# Nanobody substitutions against an ArsR family regulator

The target is an ArsR family transcriptional regulator from a candidate division TA06 bacterium.

Target sequence: MEDMVRAFSALGNRRRFKIVVSLLESGGITVGEISRWHRIHQTAASRHLRKLEIAGLVRGEQRGPHVYYSAEVDSSSLAIRSILGIIKRSPKRRVK

Starting nanobody, numbered sequentially along the chain: QVQLQESGGGLVQAGGSLRLSCTVSGRTSSIRVMGWFRQAAGKGREFVAAMLWLSGITYHTDSVKGRFTISKDSAKNTMYLQMNSLKPEDTAVYYCAHASSGSGVSNPEEWSNWGQGTQVTVSS

Predicted starting complex, target first:
């Protein structure tokens, strides 16, 4: 219940929602790459990613000299996995 | 794996327009990141634009921003590159490509599937 409330609160921002959607598709990418894909300054991207990470929706992982952020699709939280599953099925998903 | 086929290249006067197409076949459910590169004679492959396939988020290199637009038709599994205000410097073989990751997209080595290329020639 608490995980779900925190996740929905973090996703209640249009920019953070779009970042999560893109991470579900792109795989792990850096703050600089998020900045380029979303056309926002790195400082703003960092702030959004921090809020998403605190909410358990994304995770940073060190790979060599860089930190890569990805959506927590394998989260130990059923709530987080369920919420990300719903987002994957949104109308903007690729149709086959 | 996916297979890619470009079309729409040709000869055009400076200031003109062309629209390139890239038809995707094979495992189209696995499409993740699509992009365009170009290669001028004697040069390496240069990143032009990319798209996150599902969300439609796009990124263009600075030299084509405002002139080139990447787009798609999901029903036809086709990506497009609309090229307006063409310059002689845009002359190149244009390639469409697919990657499984949105990381490092300006680097050709991060792309796993390539089309055959289509020649675009812009005369002055």

All structures and outcomes here are computed predictions, not experimental measurements.

## 1. R32K and G56E

Together, R32K in CDR1 and G56E in CDR2 are expected to enhance affinity over the starting design. Binder residue 32 only grazes target E25 either way, and residue 56 holds no stable contact, so the contacts leave the gain unexplained. This candidate becomes the reference.

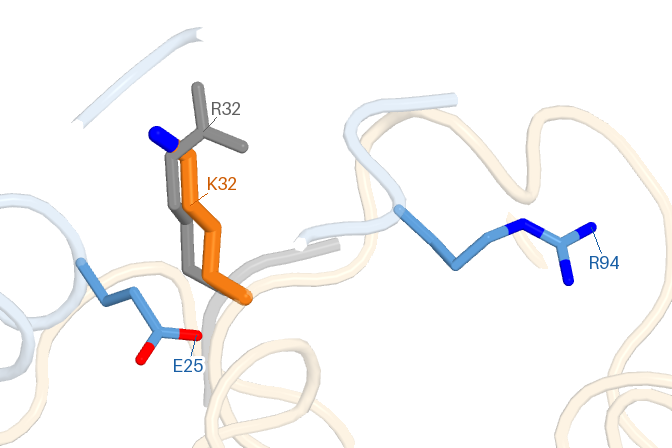
R32K near target E25 and R94, with the old side chain gray, the new one orange and target residues blue. Dashes in these pictures mark polar contacts in a single prediction; a bond that most other predictions lack is treated as absent in the text.

## 2. S29N and I57S

Combining S29N in CDR1 with I57S in CDR2 is expected to reduce affinity sharply. Binder residue 29 stays off the interface. I57 rests against target S22 and W37, whereas serine reaches only W37. Lost nonpolar bulk is the likelier cause, though the substitutions are not separated. The reference stands.

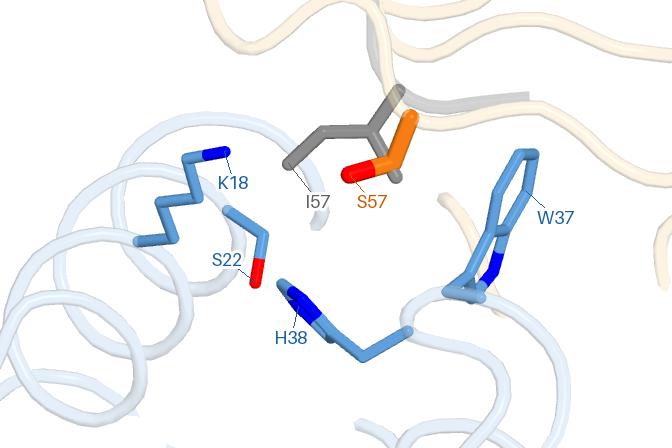
I57S with target K18, S22, W37 and H38.

## 3. T58S and E110A

T58S in CDR2 and E110A in CDR3 are jointly expected to enhance affinity. Serine keeps both the backbone and side-chain hydrogen bonds to target R39, and binder residue 110 has no lasting contact before or after. Binder I57 gains contact with target H38, perhaps because the loop settles closer. Neither substitution can be credited alone, and both enter the reference.

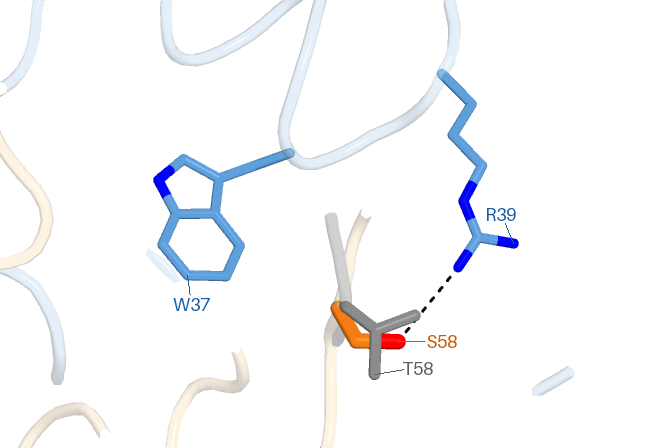
T58S beside target W37 and R39.

## 4. L52H and L54F

With L52H and L54F in CDR2, a large drop in affinity is expected. H52 still meets target S22, E25 and W37, and trades leucine's packing against S26 for a hydrogen bond. F54 keeps its backbone bond to target E25 and its contact with K92, but no longer lies against E25.

Binder I57 also exchanges target W37 for V21, and binder S103 loses its bond to target E33. The two rings may be displacing the loops, and neither is kept.

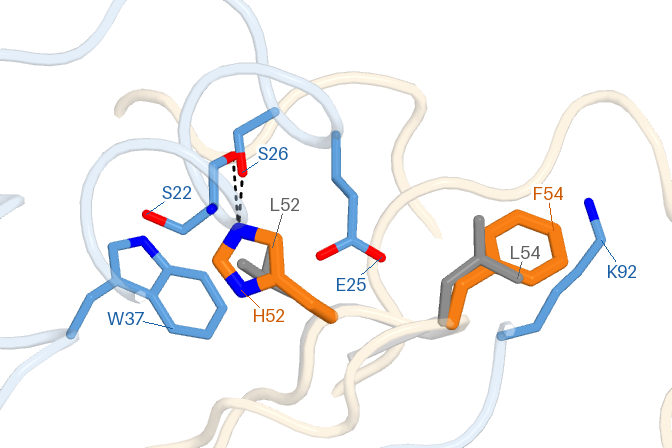
L52H and L54F among target S22, E25, S26, W37 and K92.

## 5. L54F and G102D

Pairing L54F with G102D in CDR3 is expected to reduce affinity greatly. The complex cannot be modelled reliably, so the new contacts are unknown. In the unchanged reference, binder G102 bonds through its backbone to target S26 and W37, a close approach that may leave no room for a side chain. L54F could also contribute.

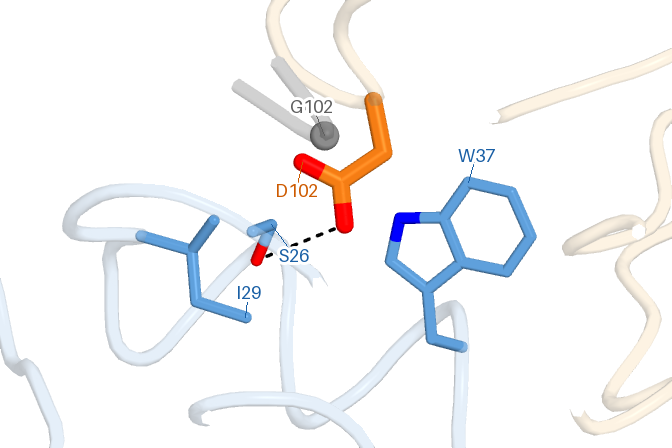
G102D with target S26, I29 and W37.

## 6. L52D and S101M

Affinity is expected to fall steeply with L52D and CDR3's S101M, and the candidate is dropped. Its placement is too uncertain to read contacts from. Aspartate would put a negative charge beside target E25, where leucine fits snugly, and methionine lacks the hydroxyl that binder S101 offers the backbone of target S26.

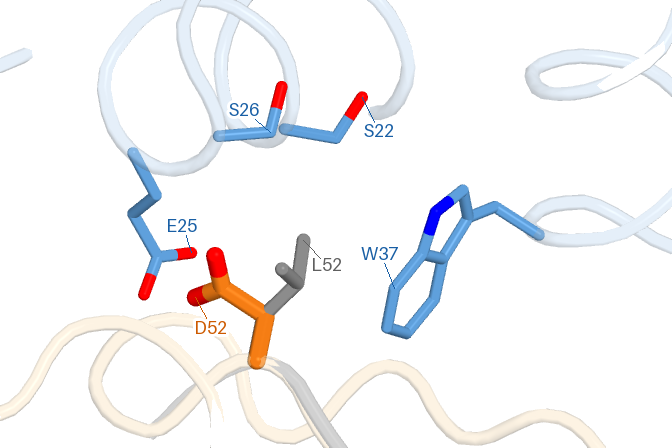
L52D, laid onto the reference pose, with target S22, E25, S26 and W37.

## 7. S58I

On its own, S58I is expected to reduce affinity. Both hydrogen bonds to target R39 disappear, leaving isoleucine brushing target W37, and binder I57 loses target H38. Since serine and threonine both support those bonds, a small hydroxyl side chain seems to suit this spot. S58 stays.

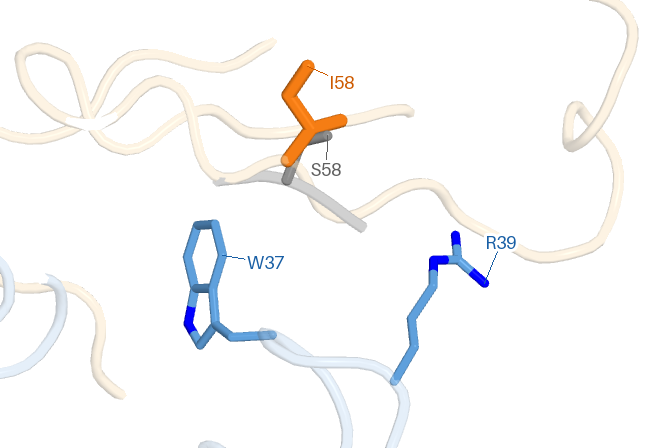
S58I beside target W37 and R39.

## 8. L52I and V105T

L52I together with V105T in CDR3 is expected to reduce affinity substantially. I52 retains target S22, E25 and W37 but loses S26. T105 still sits against target W37, though it offers the ring a more polar surface than valine. Binder L54 loses its backbone bond and packing with target E25, while binder E56 picks up target R94. The reference is unchanged.

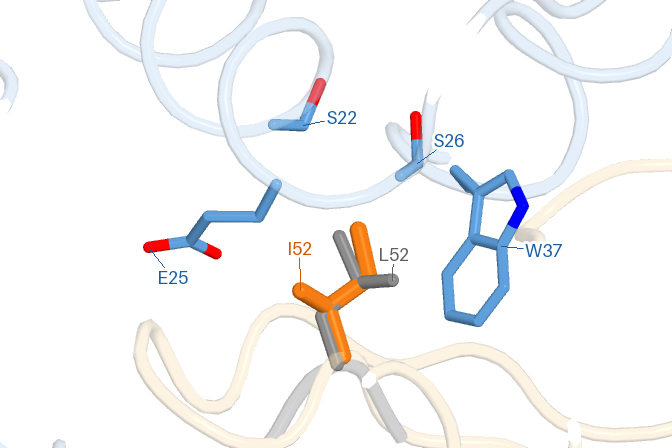
L52I with target S22, E25, S26 and W37.

## 9. W53N and S55K

A major loss of affinity is expected from W53N and S55K in CDR2, and no trustworthy binding geometry emerges. Binder W53 only skims target E25 in the reference, but S55 holds it with both backbone and hydroxyl. Lysine has the complementary charge, yet may be too long for that arrangement. Neither substitution is retained.

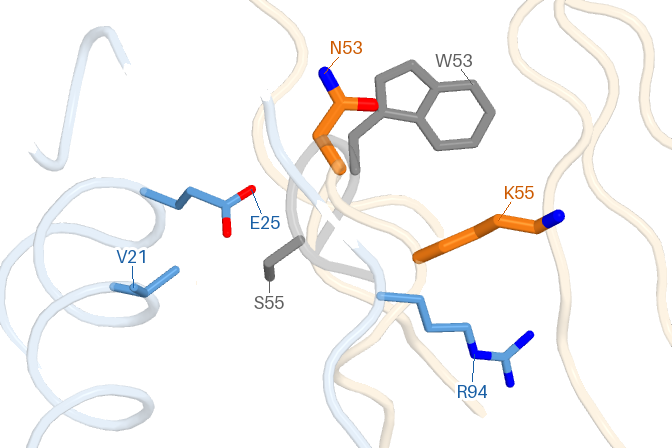
W53N and S55K, laid onto the reference pose, with target V21, E25 and R94.

## 10. S103R

S103R in CDR3 is expected to leave affinity about the same. Serine's hydrogen bond to target E33 gives way to one with the backbone of target G28, and arginine leans against target Y68. The exchange appears roughly even, so the reference keeps serine.

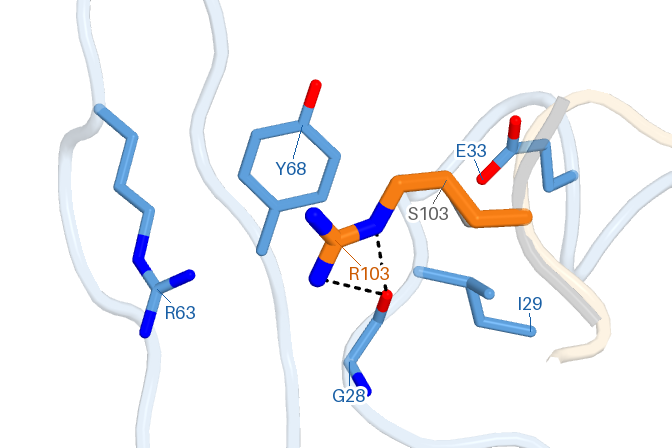
S103R among target G28, I29, E33, R63 and Y68.

## 11. L52I

Even alone, L52I is expected to reduce affinity sharply. Isoleucine again meets target S22, E25 and W37 while missing S26. The two side chains are equally large and similarly hydrophobic, so shape probably matters, with leucine branching farther from the backbone. This substitution could by itself account for candidate 8. L52 stays.

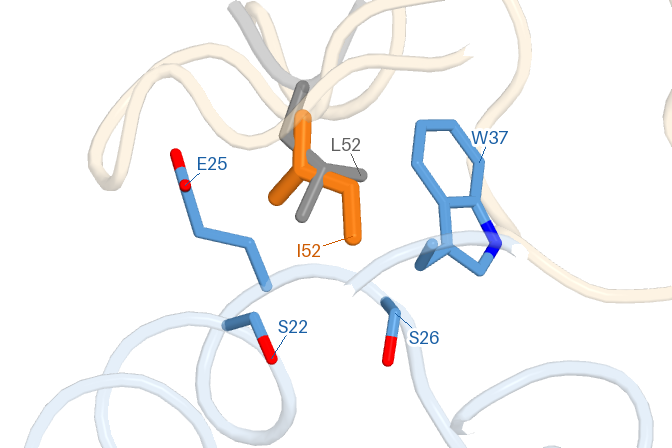
The lone L52I substitution with target S22, E25, S26 and W37.

## 12. S106E

S106E in CDR3 is expected to enhance affinity. Serine has no persistent partner, whereas the longer, negatively charged glutamate forms a salt bridge with target R36. That added pairing, at no apparent cost elsewhere, plausibly explains the gain. This candidate becomes the reference.

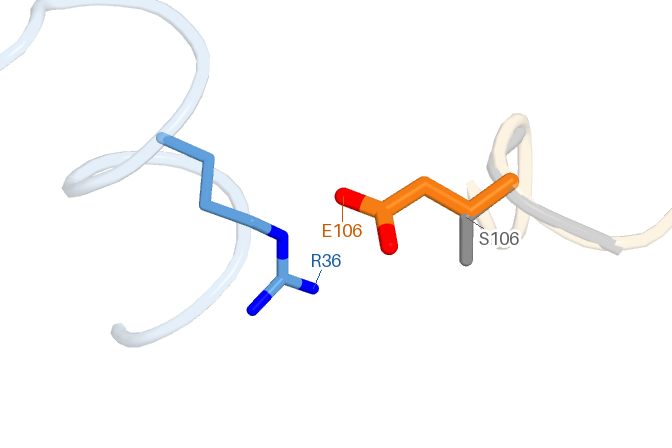
S106E and target R36.

## 13. G104S and E106G

The CDR3 pair G104S and E106G is expected to reduce affinity. Binder residue 104 keeps its backbone bond to target E33, and binder W53 gains one to target E25, but the salt bridge to target R36 is gone. This fits the value of E106 seen in candidate 12, although G104S may share the cost. The reference holds.

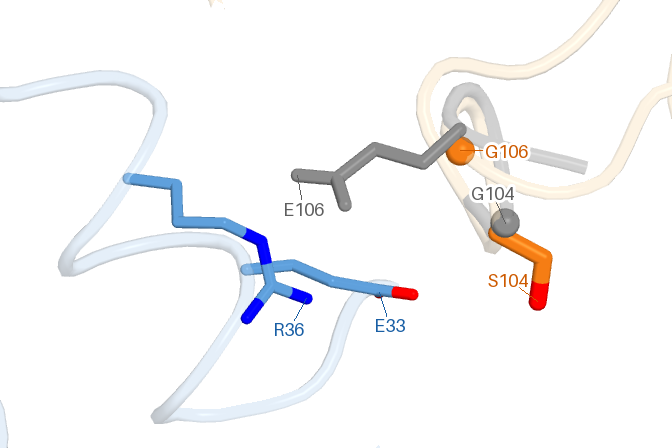
G104S and E106G with target E33 and R36.

## 14. L52A and S55N

With L52A and S55N, affinity is expected to drop heavily. Alanine makes only glancing contact with target E25 and W37, presumably leaving a gap where leucine sat. N55 bonds to target E25 through its side chain but loses the backbone bond, and binder I57 loses target K18 and S22. Both substitutions are set aside.

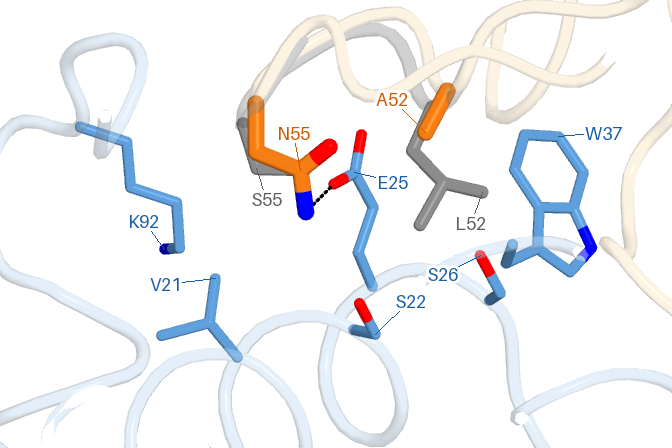
L52A and S55N among target V21, S22, E25, S26, W37 and K92.

## 15. Y59E

Y59E in CDR2 is expected to reduce affinity. Glutamate still contacts target R36 and W37, and adds a salt bridge to R36, while binder I57 loses target K18. Tyrosine's broad ring probably covers this surface better, and binder E106 already gives that arginine a partner. Y59 stays.

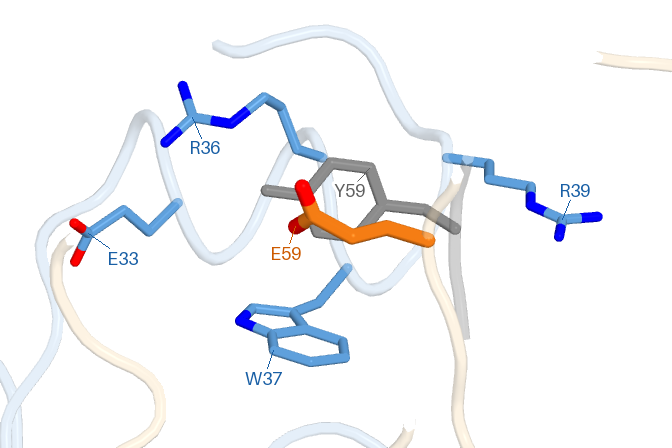
Y59E with target E33, R36, W37 and R39.

## 16. E56D and V105I

Together, E56D and V105I are expected to reduce affinity greatly. In the present reference, binder E56 lies against target R94 and forms a salt bridge; the shorter aspartate does neither. I105 stays against target W37, though its extra bulk may shift the fit. Binder W53 gains a backbone bond to target E25, but binder I57 loses target K18 and H38. The pair is not carried forward.

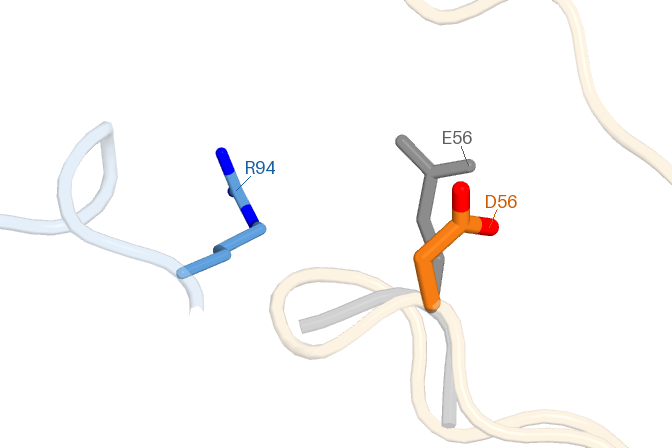
E56D and target R94.

## 17. S55N and G102W

A severe loss of affinity is expected from S55N with G102W, and the binder cannot be placed with confidence. Asparagine may disturb the double hold on target E25, as in candidate 14, while tryptophan probably crowds the backbone's approach to target S26 and W37. The reference stands.

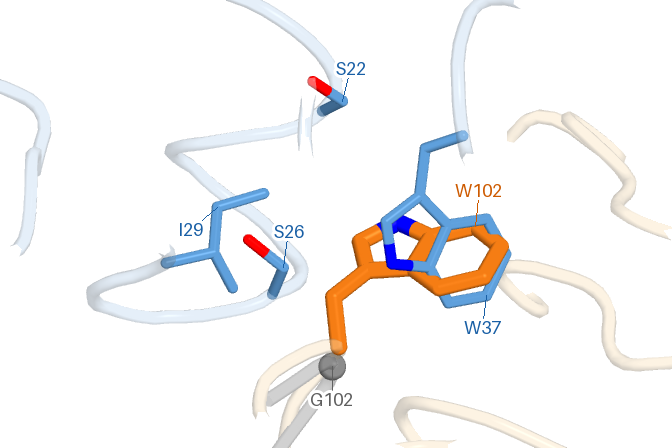
G102W, laid onto the reference pose, with target S22, S26, I29 and W37.

## 18. L52W and S55Y

L52W and S55Y are expected to reduce affinity by a wide margin. W52 keeps leucine's partners and adds target I29. Y55 lies against target V21, E25 and K92, but forfeits both hydrogen bonds to E25.

Binder K32 gains a salt bridge to target E25, and binder G102 a backbone bond to target S26. However, binder L54 loses its hold on E25, and binder E56 its bridge to target R94. The bulky rings seem to add contact at the expense of CDR2's fit, and are not kept.

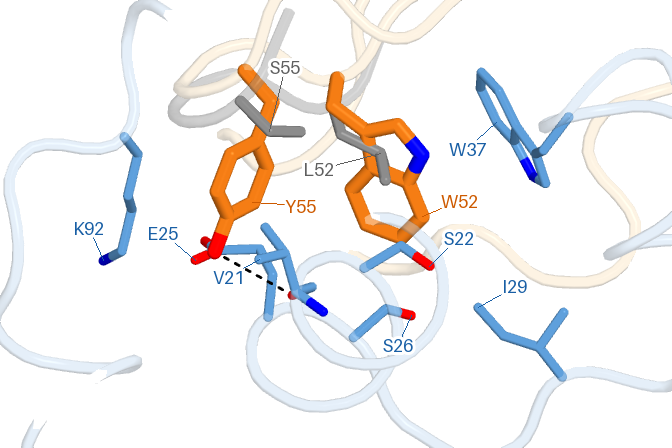
L52W and S55Y among target V21, S22, E25, S26, I29, W37 and K92.

## What this target wants

The best design is candidate 12, carrying R32K, G56E, T58S, S106E and E110A. It is expected to have much higher affinity than the starting nanobody.

Final sequence: QVQLQESGGGLVQAGGSLRLSCTVSGRTSSIKVMGWFRQAAGKGREFVAAMLWLSEISYHTDSVKGRFTISKDSAKNTMYLQMNSLKPEDTAVYYCAHASSGSGVENPEAWSNWGQGTQVTVSS

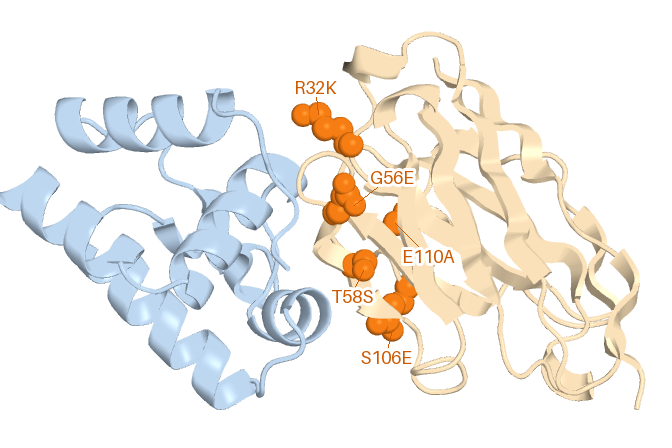
The final complex, with the target pale blue, the binder pale orange and side chains that differ from the start as orange spheres.

The predictions favor a hydrophobic cradle for target W37, built from binder V33, A50, L52, I57, Y59 and V105. Leucine at 52 is the clearest preference, since every candidate replacing it fares far worse, though only isoleucine is tested alone. An aromatic ring at 59 is also favored, and probably nonpolar bulk at 57.

Around that core, the favored binder has L54 and S55 holding target E25, a small hydroxyl residue at 58 beside target R39, and S101 and G102 close against target S26. Binder S103 and G104 bond to target E33, although 103 tolerates arginine. At the edges, glutamate at 106 pairs with target R36, and glutamate at 56, less directly tested, pairs with target R94.

The predictions argue against reshaping binder residue 52 and, from paired substitutions only, against enlarging 54, 55 or 102 or altering V105. They also disfavor trading a well-fitted side chain for an extra salt bridge or more bulk.